The target is a bacterial HTH hxlR-type domain-containing protein.

Target sequence: MEKKSLPKCPIEATLRMTGCKWKILIIRDLLTGTKRFGELKKSVSGITQKVLTSKLRELEEDGLIERKVYPQIPPKVEYTLTDVGYSLRPVIDCLKEWGRDYKKYTKLLERMKG

Starting minibinder sequence: SEEERDRPTKALAYEILLALLDLAKSEKARERVSRGVDLVRSGKATAEEAVEILKEAFRIVEEDQAQ

The two are predicted to dock like this:
């Protein structure tokens, strides 16, 4: 028998992937190319190592970034947007236009609690 | 699929729209932004339409903040 349930809102299903200001800032920075952890830590102002680690894991699980480990000493780890991750560019561009005033940008992002 | 490709864009636009709704000061601005929120939440908007709704919401709130 066909099971029929109320469809879960597709937007609610993805809110966890994109509902955090840190994830947005990480995606913004990866739009310019592949980055290492330290590069992201420097470019995403105010993020802690613990939070950055957690958000990169979430983004990877969500299919928005790829994590590549190069076996060398010390190991090199790089992060790159997937094709899906790059598809967010039009939305990030809207935020950049708004964010010419840094206070507006920061204020908006603080309201995007994830 | 196209649906899977578009979902992150629509979800991010929705999150930003909710933040813009919270920033809106006037009842008129909140009403207009809220209509955009409803359209994206309904799932009827394409990814491209969601981006256009988001652009309009930014304009509404910018005008609202200037008054």
């Amino acid at each position: 028998m066909e099971k029929k349930s109320l469809p879960k809102c597709p937007i609610e299903a993805t809110l966890r992937m994109t509902g955090c200001k840190w994830k947005i800032l990480i995606i913004r920075d990866l739009l310019t190319g592949t980055k290492r952890f330290g590069e992201l830590k420097k470019s995403v102002s105010g993020i802690t190592q613990k939070v950055l680690t957690s958000k990169l894991r979430e983004l990877e699980e969500d299919g928005l970034i790829e994590r590549k480990v190069y076996p060398q000493i010390p190991p090199k780890v790089e992060y790159t947007l997937t094709d899906v991750g790059y598809s967010l560019r039009p939305v990030i561009d809207c935020l950049k236009e708004w964010g010419r005033d840094y206070k507006k940008y920061t204020k908006l992002l603080e309201r995007m609690k994830g | 699929s196209e649906e899977e490709r578009d979902r992150p864009t629509k979800a991010l636009a929705y999150e930003i729209l909710l933040a813009l709704l919270d920033l809106a000061k006037s009842e008129k601005a909140r009403e207009r932004v809220s209509r955009g929120v409803d359209l994206v939440r309904s799932g009827k908007a394409t990814a491209e339409e969601a981006v256009e709704i988001l652009k309009e919401a930014f304009r509404i709130v910018e005008e609202d903040q200037a008054q």

Every structure here is a prediction, and every binding outcome is computed from those structures rather than measured.

The first variant changes the binder's arginine 5 to lysine, alanine 13 to valine and glutamate 62 to aspartate, and it ranks above the starting design for predicted binding. Lys5, like the arginine, only brushes target Ser87, but Val13 rests against target Val91, which alanine hardly reached. On the binder's third helix, Glu62 merely grazed target Trp98 and Lys104, whereas the shorter Asp62 lies against Trp98, hydrogen-bonds to it and forms a salt bridge with Lys104. Binder Leu20 also meets Trp98. Both tighter packing and a better placed charge may contribute, and all three replacements are kept.

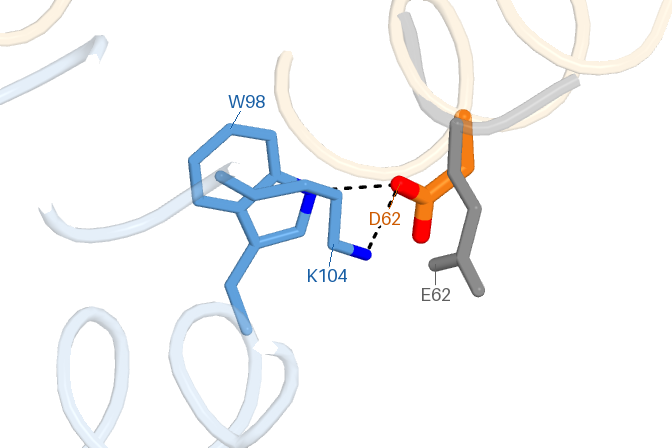
Glutamate 62 to aspartate beside target Trp98 and Lys104, with the old side chain gray, the new one orange and target residues blue. Here and below, any dashes link polar atoms that lie close in one sampled model; the text goes by what most predictions agree on, which may be fewer bonds.

Tyrosine 14 to tryptophan, leucine 54 to tryptophan and aspartate 62 to glutamate together give a far worse prediction than the best design so far. The complex cannot be modelled reliably. Tyr14 lightly touched target Cys9, and Leu54 target Val91 and Cys94, so the large rings may lack room. Restoring glutamate probably also sacrifices the bonds Asp62 made.

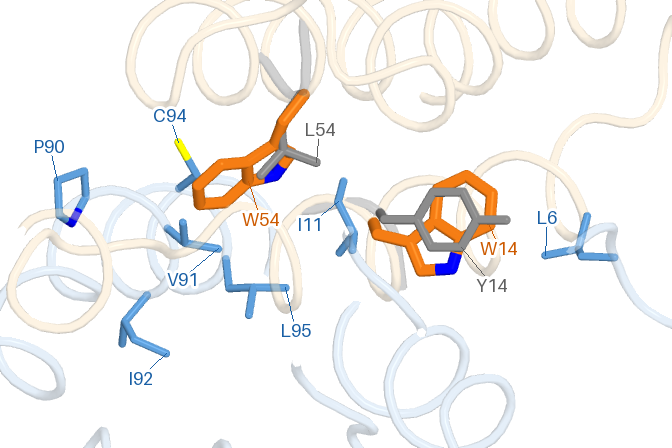
Leucine 54 to tryptophan and tyrosine 14 to tryptophan, overlaid on the earlier pose, with target residues including Ile11, Val91 and Cys94.

Changing arginine 7 to tyrosine and leucine 18 to alanine likely leaves binding neither tighter nor looser. Arg7 lay against target Thr14, while Tyr7 settles along target Leu6, Pro7 and Lys8 and hydrogen-bonds to the Leu6 backbone. Position 18 has no lasting contact either way. Binder Ile16 and Phe58 lose target Met112 and Leu108 respectively, perhaps offsetting the gain. Neither replacement is kept.

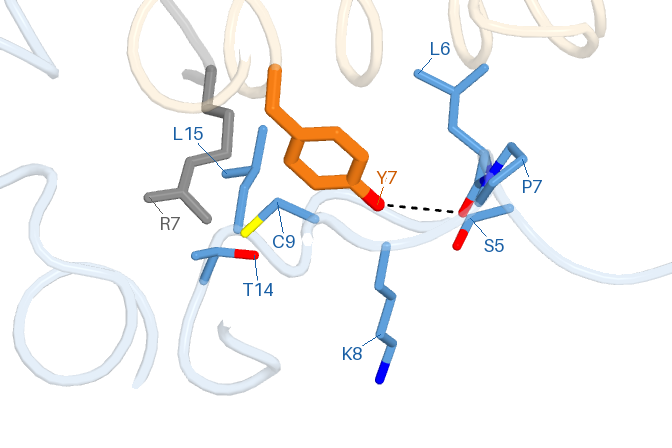
Arginine 7 to tyrosine near target Leu6, Pro7, Lys8 and Thr14.

The binder bearing lysine 55 to methionine is predicted to hold the target less well than the best design so far. Both side chains lean on target Cys94. Binder Glu15 even gains contact with target Arg16, and the backbone of binder Phe58 a hydrogen bond to target Trp98, so the contacts do not explain the decline. Lysine stays.

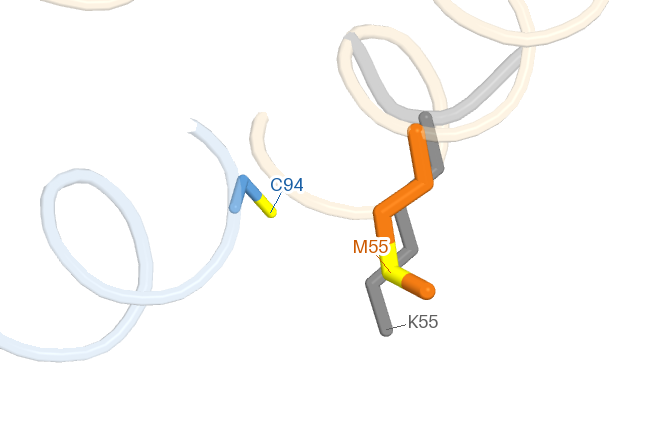
Lysine 55 to methionine beside target Cys94.

Against the best design so far, a variant with arginine 7 to glutamate, valine 13 to tyrosine and leucine 23 to isoleucine ranks far lower for predicted binding. No dependable pose emerges. Tyrosine may be too large for the spot Val13 fills against target Val91, and isoleucine, branching near the backbone, may fit target Lys107, Leu108 and Arg111 less well than leucine. With the charge also reversed at position 7, the cause cannot be singled out.

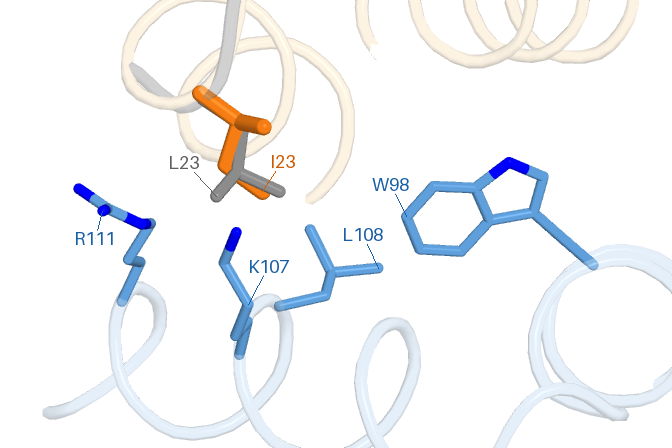
Leucine 23 to isoleucine, overlaid on the earlier pose, with target Trp98, Lys107, Leu108 and Arg111.

For lysine 5 to glutamine with aspartate 22 to asparagine, the computed outcome is far worse than the best design so far. Asp22 formed a salt bridge with target Arg111, but neutral Asn22 only skims target Ala13, and Gln5 trades a faint contact with target Ser87 for one with Val84. The binder shifts, and its Val13, Ile16 and Ala19 lose hydrophobic contacts. The salt bridge may have anchored the first helix, though this pair does not isolate it.

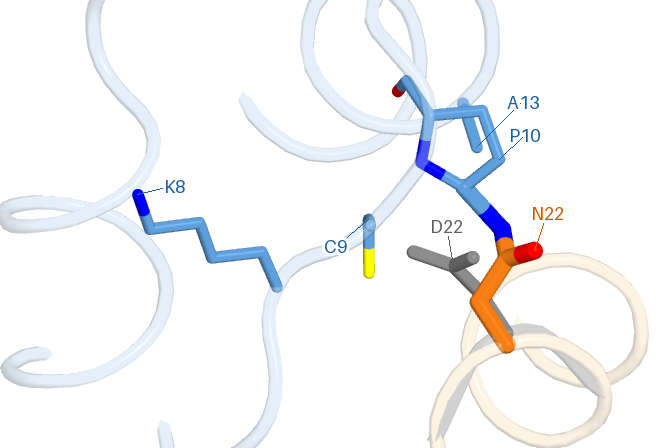
Aspartate 22 to asparagine, with the old binder overlaid on the new pose, near target Lys8, Cys9, Pro10 and Ala13.

Valine 40 to isoleucine, phenylalanine 58 to tryptophan and aspartate 62 to glutamate likely make a much looser binder than the best design so far. Its placement becomes uncertain. Val40, on the second helix, hardly met target Ile11, but Phe58 nestled among target Cys94, Leu95, Trp98 and Leu108, where a larger ring may not fit. The starting design tolerated Glu62, so that replacement alone seems an unlikely explanation.

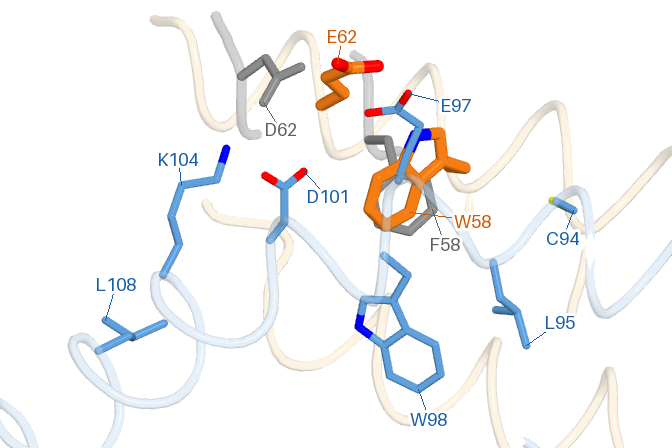
Phenylalanine 58 to tryptophan and aspartate 62 to glutamate, with target residues including Cys94, Leu95, Trp98 and Lys104.

With lysine 5 to valine and leucine 54 to phenylalanine, the binder is expected to stick less well than the best design so far. Val5 now presses on target Val84, and Phe54 firms up leucine's light contact with target Val91 and Cys94. However, the pose moves. Although new contacts form elsewhere, binder Leu12 and Val13 both lose Val91, and binder Ala19 loses target Leu108. The local gains seem to come at the expense of the overall fit.

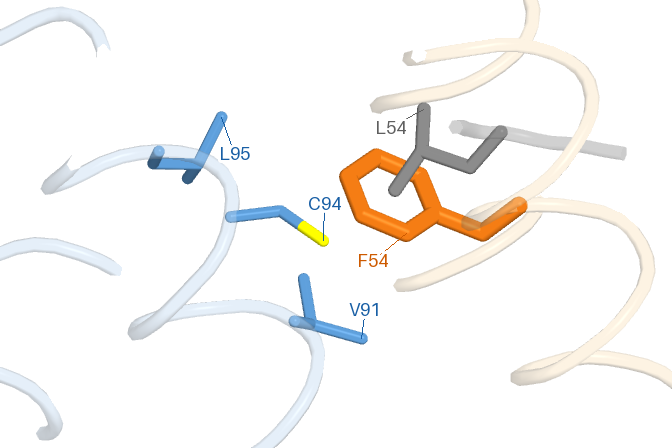
Leucine 54 to phenylalanine beside target Val91, Cys94 and Leu95.

Compared with the best design so far, the valine 13 to isoleucine variant ranks lower for predicted binding. Isoleucine meets target Val91 just as valine did, while binder Val51 loses target Pro90. The extra carbon may nudge the surfaces apart, suggesting little spare room here.

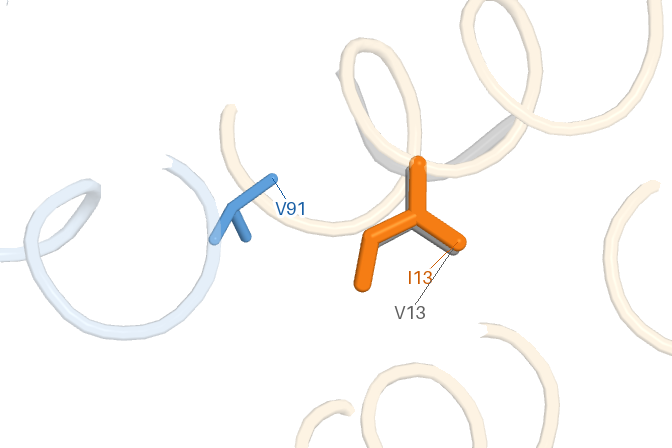
Valine 13 to isoleucine beside target Val91.

Combining alanine 11 to leucine, valine 51 to serine and lysine 55 to glutamate yields a far poorer prediction than the best design so far. The binder finds no convincing position. Ala11, Val51 and Lys55 had rested on target Leu15, Pro90 and Cys94 respectively. Added bulk, lost hydrophobic surface or reversed charge could each be responsible.

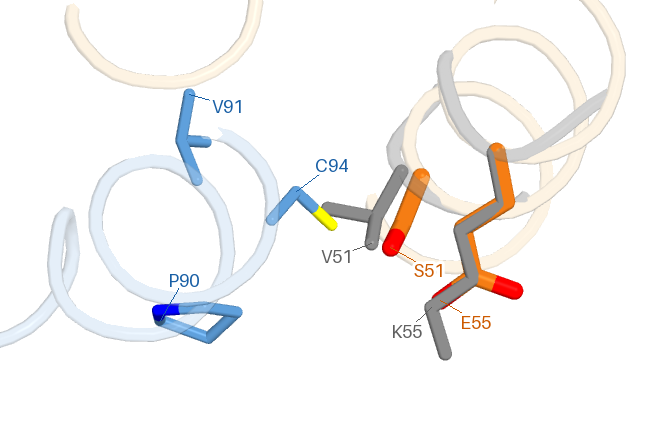
Valine 51 to serine and lysine 55 to glutamate, overlaid on the earlier pose, with target Pro90, Val91 and Cys94.

Leucine 12 to glutamine with phenylalanine 58 to valine likely loosens binding greatly relative to the best design so far. Again the modelled arrangement is unreliable. Leu12 sat against target Ile24 and Val91, a nonpolar surface ill suited to an amide, and valine probably cannot fill the space Phe58 occupied beside target Leu95 and Trp98.

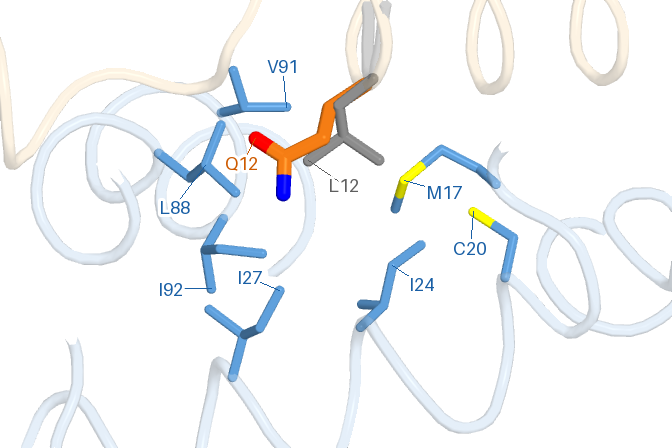
Leucine 12 to glutamine, overlaid on the earlier pose, with target residues including Ile24, Leu88 and Val91.

The binder carrying tyrosine 14 to valine and leucine 23 to methionine is predicted to grip the target better than the best design so far. Val14 gives up tyrosine's slight contact with target Cys9. Met23 retains leucine's contacts with target Lys107, Leu108 and Arg111, and its longer, flexible chain also reaches Trp98. Binder Asp22 adds a backbone hydrogen bond involving Arg111, while binder Phe58 loses Leu108. Methionine's reach is a plausible reason, though it is not tested alone. Both replacements are carried forward.

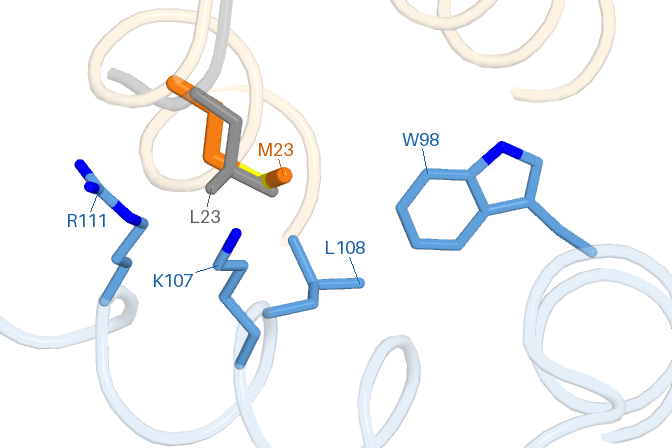
Leucine 23 to methionine among target Trp98, Lys107, Leu108 and Arg111.

Set beside this new best design, the variant with arginine 7 to phenylalanine and aspartate 22 to leucine ranks far lower for predicted binding. Neither residue at position 7 makes lasting contact. Leu22 touches target Met112 but loses the salt bridge and hydrogen bond with target Arg111. The binder moves, its Ala19 and Met23 leave Arg111, and its Leu20 leaves target Leu108. As with asparagine, removing the charge at position 22 accompanies a shifted pose, supporting an anchoring role.

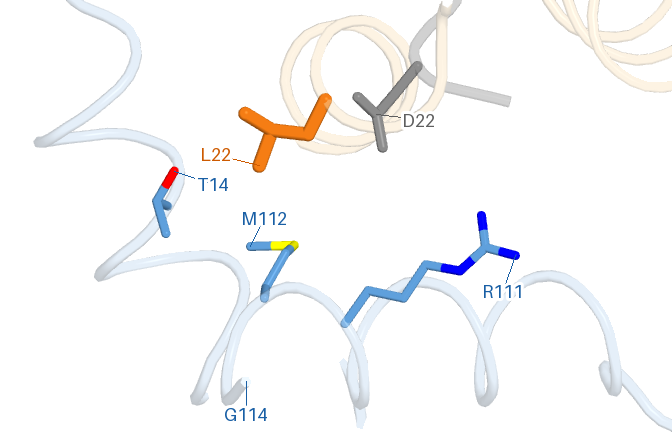
Aspartate 22 to leucine near target Thr14, Arg111 and Met112.

For valine 37 to isoleucine, the prediction roughly matches the best design so far. Neither side chain at this second-helix position consistently touches the target, which probably explains the indifference. Valine stays.

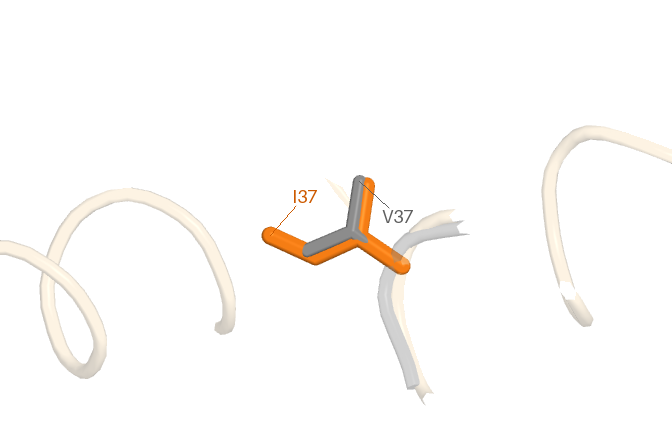
Valine 37 to isoleucine, with no target residue close enough to be drawn.

Proline 8 to alanine likely makes a tighter binder than the best design so far. Pro8 pressed against target Leu64 and Val84, whereas Ala8 only grazes those residues and Leu88. Binder Lys5 now lies along target Asp83, Val84 and Ser87, although binder Val51 loses target Pro90. Alanine is smaller and favors helices, so it may let the start of the first helix settle against the target. The replacement is kept.

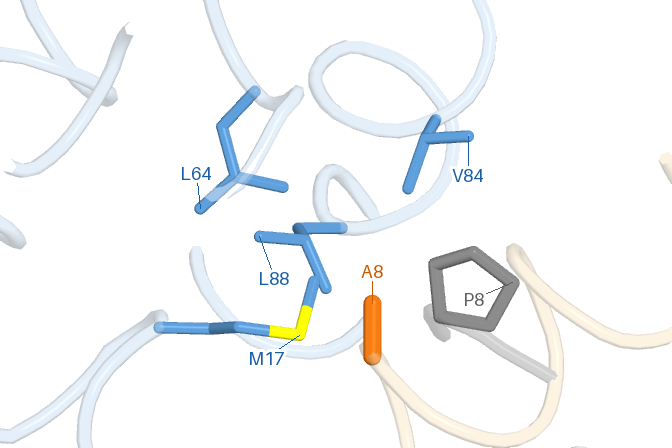
Proline 8 to alanine near target Met17, Leu64, Val84 and Leu88.

With leucine 12 to glutamate and alanine 19 to serine, the binder is expected to stick far less well than the best design so far. No trustworthy complex results. Glutamate would bury a charge where Leu12 met target Ile24, Leu88 and Val91, and serine adds polarity where Ala19 met target Leu108 and Met112. Either could be costly, and both are discarded.

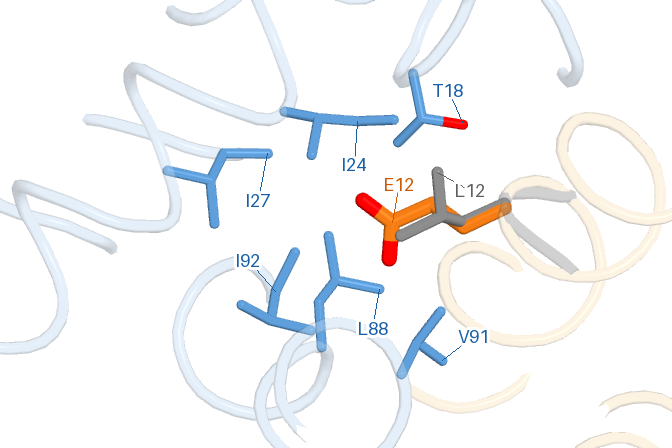
Leucine 12 to glutamate, overlaid on the earlier pose, with target residues including Ile24, Leu88 and Val91.

The best design overall is the proline 8 to alanine variant, which also carries Lys5, Val13, Val14, Met23 and Asp62. Its interface is modelled with confidence, and it ranks far above the start for predicted binding.

Final sequence: SEEEKDRATKALVVEILLALLDMAKSEKARERVSRGVDLVRSGKATAEEAVEILKEAFRIVDEDQAQ

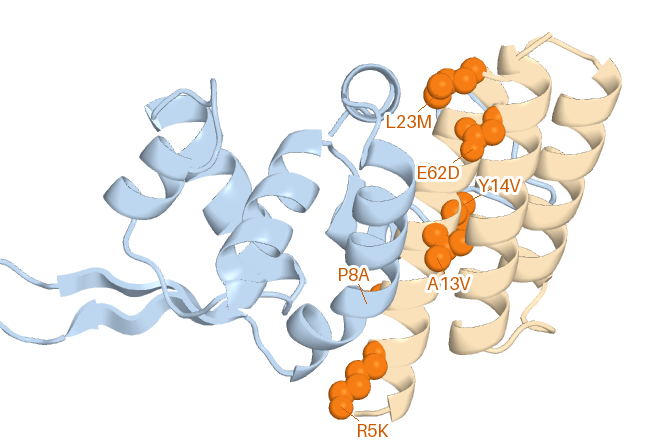
The final complex, with the target pale blue, the binder pale orange and side chains that differ from the start as orange spheres.

For this target, the predictions favor closely fitted hydrophobic side chains on the binder's first and third helices. Leu12 covers target Ile24, Leu88 and Val91, while a compact valine at position 13 meets Val91. Binder Ile16 and Phe58 share target Leu95, and binder Leu20, Met23 and Phe58 gather around target Trp98. Small alanines suit binder positions 8 and 19, and lysines suit 5 and 55. At the edges, the favored designs pair binder Asp22 with target Arg111, and binder Asp62 with target Trp98 and Lys104.

The predictions argue against enlarging binder position 13 or putting methionine at 55. Less certainly, because these replacements came with others, they also discourage polar residues at 12, aromatic rings at 54, resizing Phe58 and neutralizing Asp22. Added contacts are worth having chiefly when the rest of the interface stays in place.